Designing a minibinder against a bacterial protein tyrosine phosphatase

How can a helical binder grip a surface made mostly of loops, where tyrosine rings and a methionine lie among charged side chains? Covering the nonpolar groups is favorable, but any charge that loses its water needs a new partner. That is the problem posed by this site on a protein tyrosine phosphatase from Pseudomonadota.

Target sequence: MVTPGDSVQTRILLVCMGNICRSPMAHGMVRHRLRELRWQERVAVDSAGTHGYHAGSAPDERAQAATARRGIDISDLRARAVAAEDFTRFDLILAMDEDNLASLREAAAVEYRQKIHLFMEYAAGDAGRSVPDPYYGGPIGFERVLDMVEEATEGLLQRLQAGFDER

Starting minibinder, 81 residues: GEEELREIVENMRKEAEIILNMVRTGKGSKEEIAWRLAQFKYNYKQLKRLYERDPEKYRDILKDFLEESDRFLEEIKKLLQ

Modelled complex:
Amino acid sequence: MVTPGDSVQTRILLVCMGNICRSPMAHGMVRHRLRELRWQERVAVDSAGTHGYHAGSAPDERAQAATARRGIDISDLRARAVAAEDFTRFDLILAMDEDNLASLREAAAVEYRQKIHLFMEYAAGDAGRSVPDPYYGGPIGFERVLDMVEEATEGLLQRLQAGFDER
Amino acid sequence: GEEELREIVENMRKEAEIILNMVRTGKGSKEEIAWRLAQFKYNYKQLKRLYERDPEKYRDILKDFLEESDRFLEEIKKLLQ
């Protein structure tokens, strides 16, 4: 996570169930792209899970392998559960799938639900898509997740850039 | 694709056997059993939705597995009461 400070304009939280597969891959991809654009001082990104079982764990080795093949290192990330303060601290909370979304909206006070969306809403095409859980699948599932994550990341960055240009 | 879905089903069948053995033998922590069940139920629900959207397309791969999973989940519920 980029050091929080007065210059951070947008805080984004990426959420899946365990915070060891999908959301770390998304976290890594967004972080990587922010660094390439030199936006890491303006946009903070973090990730969390709707379930805390894996708290403290590094990402799943298959997720690390898939991101590493694309030049992205996520080995430093550690799983954590979504906390109550996340709803006030983050400007955007992006769920990987419909079940994550429902869990977040149930946990959030009503006034915070407007910041909780599906991550794939930022992808071109069908905005209602969920990122499938690759946990029980093989390597092809993890690569598919990364393709979807990249698509949504590019859309997210375009939306953020448009907001910067208006300011 | 179809091959990926068959792999998922096979891995979930293996997971169900592991969970059932843990519960029947008393091996494994309560926290581990609860997490494995949560993960299974979560993916089971995803597959059930997929099947319900197009039963004709998924009948051969998913129908028997979803019925097996229903029985597995009922058995676990009884054993944990």

All structures and binding effects here are computed, not measured. Each variant adds binder mutations to the working design, meaning the best one so far, and is compared with it.

1. Q: Suppose the binder takes on Glu7Leu and Ile18Leu. Is that an upgrade for predicted binding? A: Yes, an upgrade. Both sit in helix 1. Position 7 only grazes target Tyr136, Gly137 and Gly138 before and after, and position 18 has no lasting contact. Binder Glu4 trades a salt bridge with target Arg144 for a hydrogen bond to the Gly138 backbone, while binder Lys45 loses its bridge to target Asp99. Leucine's preference for helices may help, but the contacts offer no clear explanation. This variant becomes the working design.

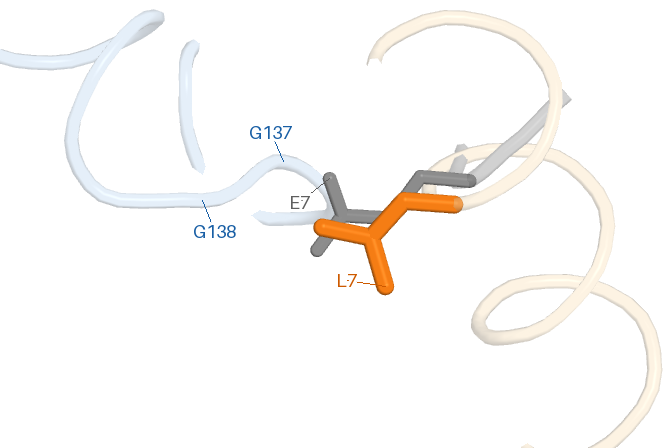
Glu7Leu beside target Gly137 and Gly138, with the old side chain gray, the new one orange and target residues blue. In every panel, a dashed line is a polar contact in that particular model; a bond that most other predictions lack is treated as absent in the text.

2. Q: In the model, do Glu15Tyr and Lys45Arg tighten or loosen the complex? A: They tighten it. In helix 1, Glu15 rests against target Tyr136, whereas the tyrosine ring also reaches Tyr135. In helix 2, Arg45 forms a salt bridge with target Asp99 that the lysine lacks, plausibly because its broad charged group pairs well with a carboxylate. Binder Arg49 also gains a bridge to target Glu98. Either mutation could be responsible, and both are kept.

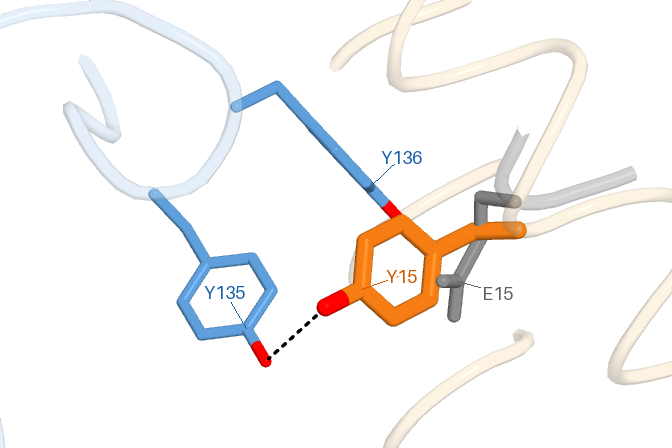
Glu15Tyr with target Tyr135 and Tyr136.

3. Q: With Ile8Met and Trp35Arg, is predicted binding increased, decreased or unchanged? A: Greatly decreased. Trp35, in helix 2, lies against target Met17, His51, Tyr53, His54 and Tyr135, and arginine retains only Tyr53. In helix 1, Met8 merely brushes target Tyr136, against which isoleucine packs. Flexible chains probably fill these spaces less well than a broad ring and a branched side chain. Neither mutation is kept.

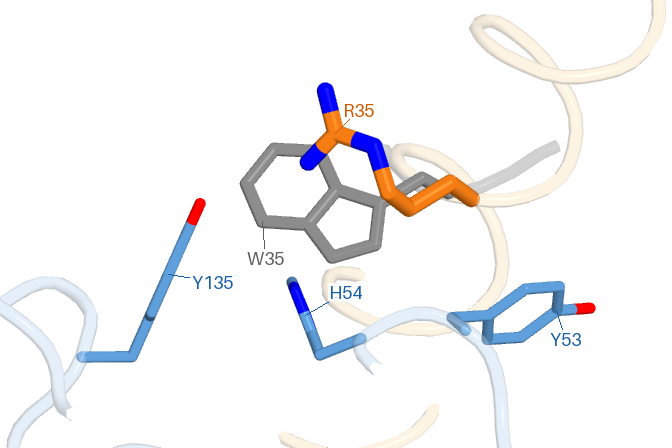
Trp35Arg with target Tyr53, His54 and Tyr135, the old binder superimposed on the new pose.

4. Q: What would you expect from Asn21Tyr and Gln39His? A: Expect roughly unchanged binding. Binder position 21 has no stable target contact in either form. In helix 2, His39 preserves glutamine's hydrogen bond to target Asp133, adds one to Tyr136 and reaches Met17. Losses elsewhere, including the hydrogen bond from binder Glu32 to target Tyr53, may offset these gains. The working design stays as it is.

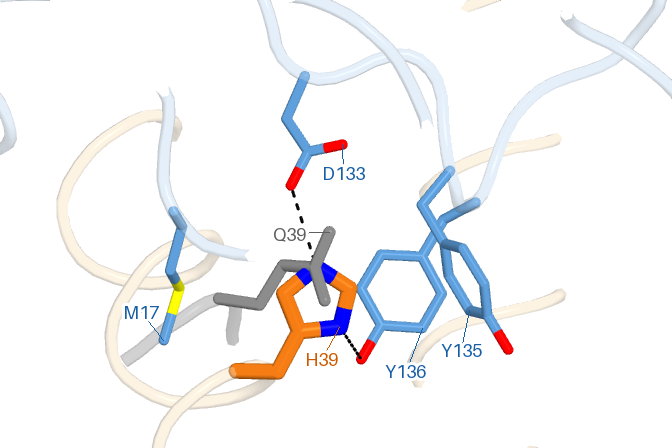
Gln39His among target Met17, Asp133, Tyr135 and Tyr136.

5. Q: Would swapping in Glu4Ser, Ile8Met and Asn43Phe be an upgrade? A: No, a large predicted downgrade. The variant cannot be placed reliably on the target, so only the old contacts offer clues. Binder Glu4 bonds to the backbone of target Gly138, binder Ile8 touches target Tyr136, and binder Asn43 hydrogen-bonds to target Asp133. Phenylalanine cannot supply that last bond, though any of the three mutations may contribute. All are dropped.

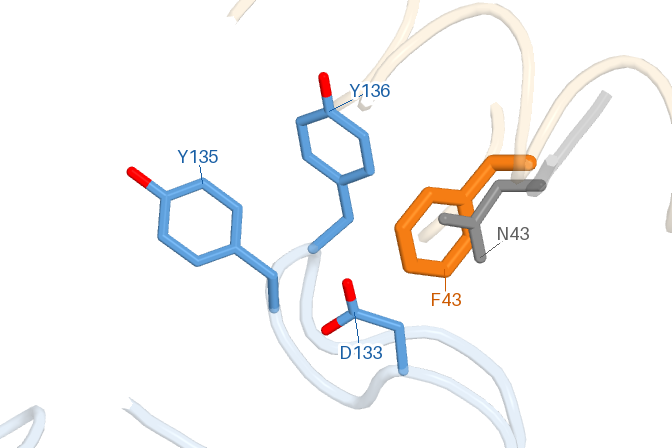
Asn43Phe with target Asp133, Tyr135 and Tyr136.

6. Q: Do Leu7Ser and Asn11Leu tighten or loosen the modelled complex? A: They loosen it severely, leaving no trustworthy binding arrangement. In helix 1 of the working design, Leu7 rests on target Gly137 and Asn11 hydrogen-bonds to the backbone of target Tyr136. Serine offers less nonpolar surface and a leucine side chain cannot hydrogen-bond, so the hold on this loop probably suffers. Neither is retained.

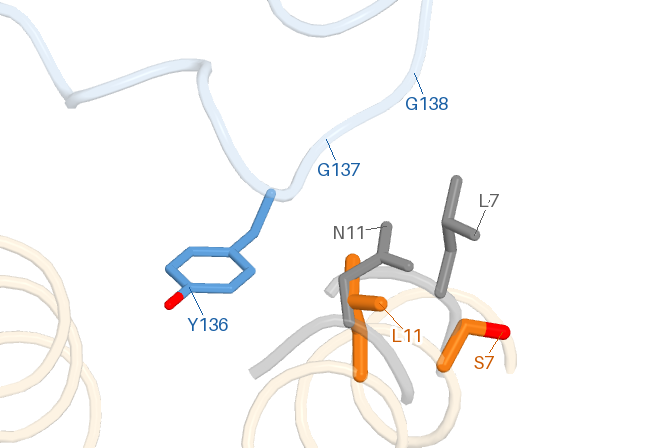
Asn11Leu and Leu7Ser beside target Tyr136, Gly137 and Gly138.

7. Q: How would you classify computed binding after Glu31Asp and Gln46Met: increased, decreased or unchanged? A: Sharply decreased. Both lie in helix 2. The shorter Asp31 hardly reaches target Tyr53, which glutamate lies against. Met46 loses glutamine's hydrogen bond to target Glu98, and binder Arg49 loses its bridge to that residue. A nonpolar chain may suit this acidic patch poorly, but the two effects cannot be separated. The variant is set aside.

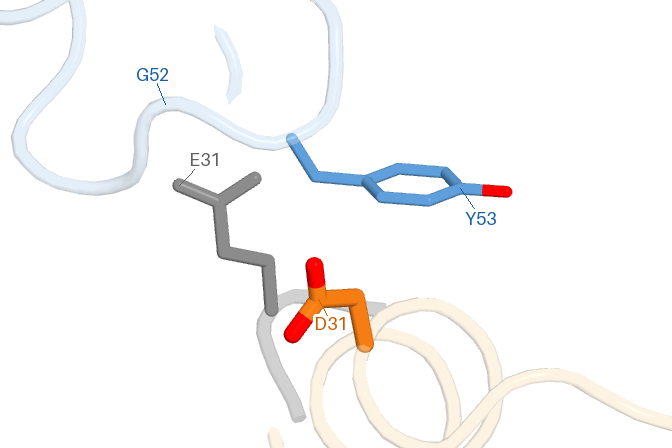
Glu31Asp near target Gly52 and Tyr53.

8. Q: What should happen if the binder carries Met12Trp and Asn43Lys? A: Expect much weaker binding. No dependable pose emerges. Binder Met12 and Asn43 meet target Tyr136 from different helices, and Asn43 also bonds to target Asp133. Although lysine complements aspartate in charge, two larger side chains may crowd the tyrosine. Both are discarded.

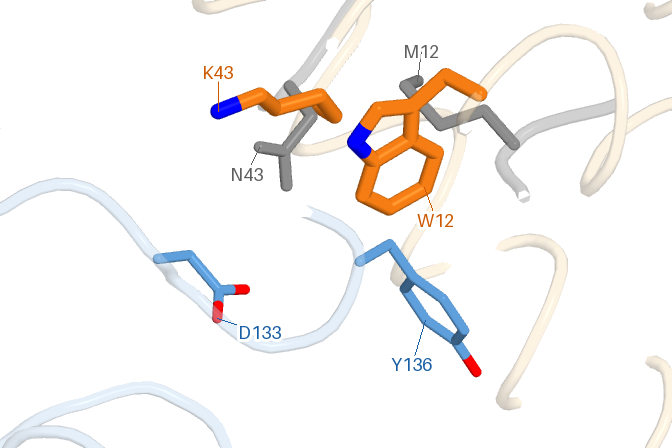
Asn43Lys and Met12Trp with target Asp133 and Tyr136.

9. Q: Suppose Tyr15Gln, Glu31Ala and Glu32Lys go in together. Is that an upgrade? A: No, the prediction is a steep downgrade. Binder Gln15 keeps target Tyr136 but loses Tyr135. In helix 2, both glutamates contact target Tyr53, Glu32 with a hydrogen bond, whereas alanine and lysine scarcely reach it. Variant 4 loses that bond at no net cost, so reduced packing around the ring may matter more. None is carried forward.

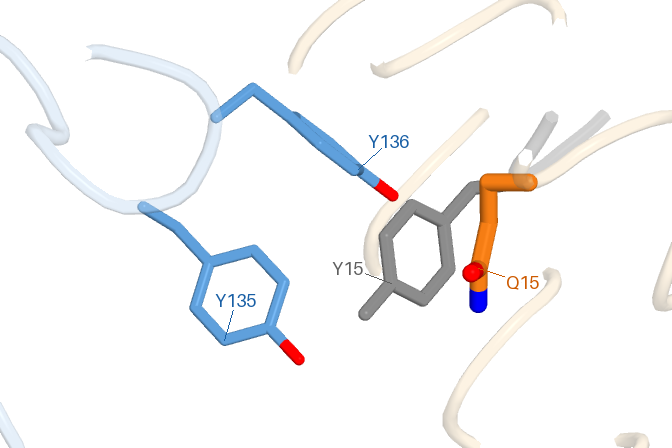
Tyr15Gln with target Tyr135 and Tyr136.

10. Q: Is the computed complex tighter or looser with Tyr15Ile and Glu32Leu? A: Much looser. Binder Ile15 touches target Tyr136 but no longer Tyr135, and binder Leu32 stays against target Tyr53 without a hydrogen bond. Both mutations remove polar groups, but these modest contact changes do not explain so large a drop. The working design stands.

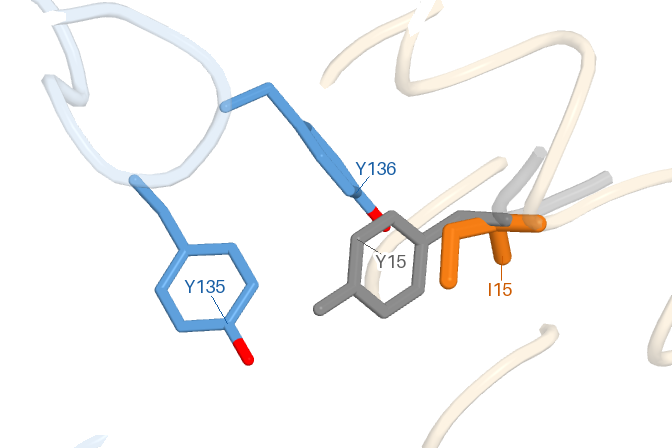
Tyr15Ile beside target Tyr135 and Tyr136.

11. Q: Do Glu31Arg and Tyr42Asn leave predicted binding increased, decreased or unchanged? A: Decreased by a wide margin. Binder Arg31 gains hydrogen bonds to the backbone of target Gly52 and Tyr53. Further along helix 2, however, Tyr42 spans target Asp97, Glu98, Asp99 and Asp133, while asparagine touches only Met17. Losing the large ring plausibly outweighs the new bonds. Neither mutation is adopted.

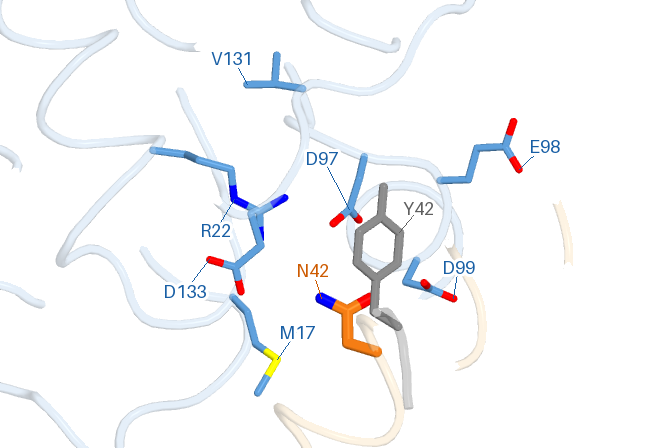
Tyr42Asn with target Met17, Arg22, Asp97, Glu98, Asp99, Val131 and Asp133.

12. Q: What would you expect of Ile8Lys with Trp35Arg? A: Expect far weaker binding. The model finds no convincing placement. Binder Ile8 normally covers part of target Tyr136, and binder Trp35 covers target Met17 and nearby rings. Putting charges at both spots probably carries a cost in lost hydration as well as lost packing. Both are rejected.

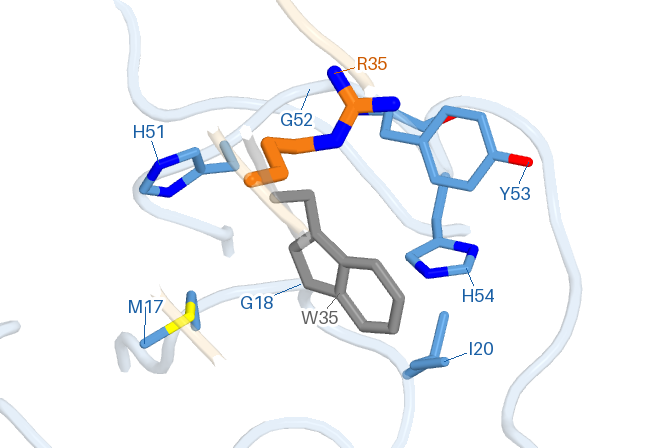
Trp35Arg near target Met17, His51, Tyr53 and His54, the variant overlaid on the earlier design's pose.

13. Q: Would Glu4Ser, Glu32Phe and Arg36Glu upgrade binding? A: No, they are a major downgrade in the model, with no reliable pose. Serine may be too short to match binder Glu4's bond to target Gly138, and phenylalanine puts nonpolar bulk where binder Glu32 meets target Tyr53. Binder Arg36 only skims the target, but reversing its charge could disturb its neighbors. The cause remains unresolved, and none is kept.

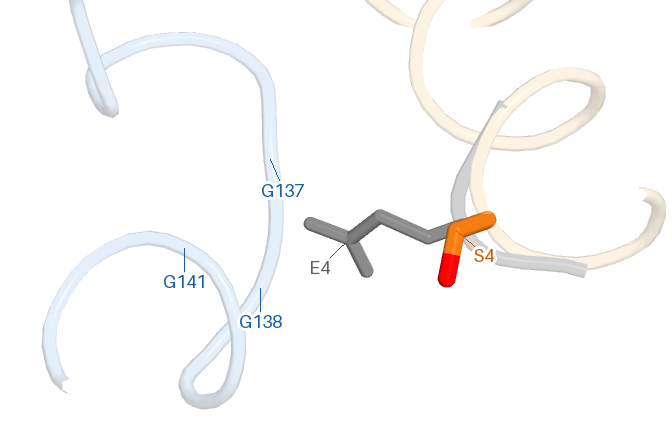
Glu4Ser near target Gly137, Gly138 and Gly141, the variant overlaid on the earlier design's pose.

14. Q: Do Glu31Pro and Gln39Arg tighten or loosen the complex? A: Neither; modelled binding is about the same. Binder Pro31 largely gives up contact with target Tyr53. Binder Arg39 stays against target Tyr135 and Tyr136 but hydrogen-bonds to Tyr135 instead of Asp133. A new bridge from binder Arg49 to target Asp99 may help balance the losses. The working design is retained.

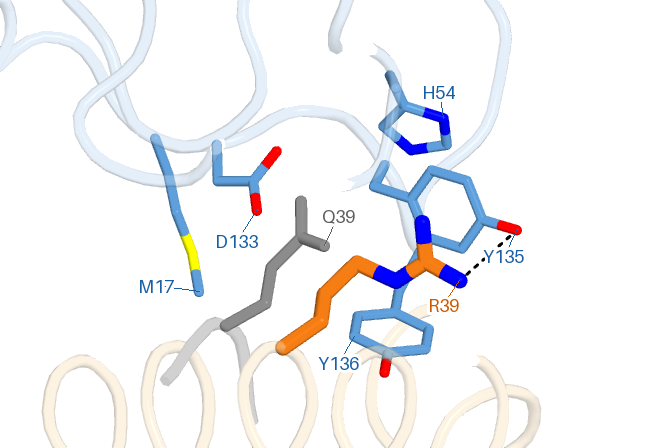
Gln39Arg among target Met17, His54, Asp133, Tyr135 and Tyr136.

15. Q: Is predicted binding increased, decreased or unchanged by Tyr15Glu, Glu17Arg and Gln39His? A: Increased. Binder Glu15 keeps target Tyr136 and releases Tyr135, so a ring is not essential at this position. Binder His39 keeps the bond to target Asp133 and adds contact with target Met17, while binder Tyr42 gains hydrogen bonds to target Arg22 and Asp97. Variant 4 shows similar gains without improving, so these contacts are not a full explanation. Binder position 17 has no persistent target contact either way, though arginine could alter charge interactions within helix 1. All three mutations are kept.

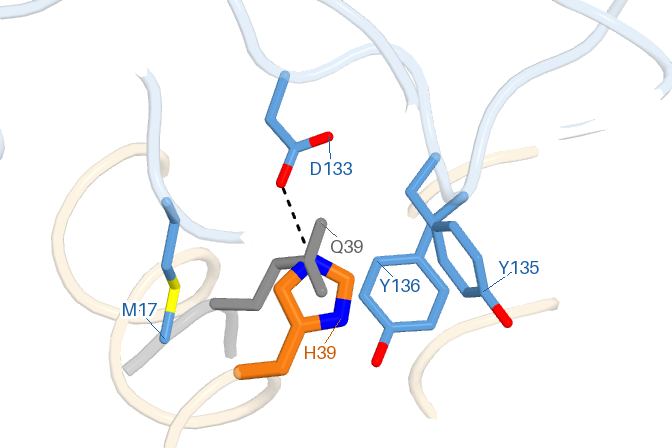
Gln39His with target Met17, Asp133, Tyr135 and Tyr136.

Variant 15 is the best design overall: GEEELRLIVENMRKEARLILNMVRTGKGSKEEIAWRLAHFKYNYRQLKRLYERDPEKYRDILKDFLEESDRFLEEIKKLLQ

It is predicted to bind far better than the start, from which it differs by Glu7Leu, Glu17Arg, Ile18Leu, Gln39His and Lys45Arg.

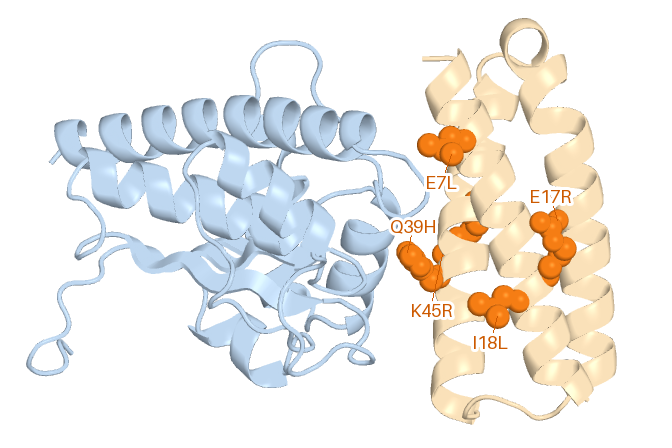
The final complex, with the target pale blue, the binder pale orange and side chains that differ from the start as orange spheres.

What does this target want from a binder? Every variant combines mutations, so the preferences at single positions are inferences. Along helix 1, the predictions favor moderately sized nonpolar residues, Leu7, Ile8 and Met12, against target Tyr136 and Gly137, with binder Glu4 and Asn11 hydrogen-bonding to the nearby backbone.

Along helix 2, they favor a broad ring at Trp35 over target Met17, His51, Tyr53 and His54, and glutamate at binder position 32 beside target Tyr53. Binder Tyr42 supplies both a ring and hydrogen bonds to target Arg22 and Asp97. Compact polar Asn43 suits target Asp133, while binder Arg45, Gln46 and Arg49 offer positive charge and hydrogen bonds to target Asp99. Binder positions 15, 31 and 39 allow some variation, depending on the accompanying mutations.

The predictions disfavor combinations that put charge at binder positions 8 and 35, add bulk at 12 and 43, shrink Glu4 or Tyr42, replace Glu32, or remove the polar groups of Asn11 or Gln46.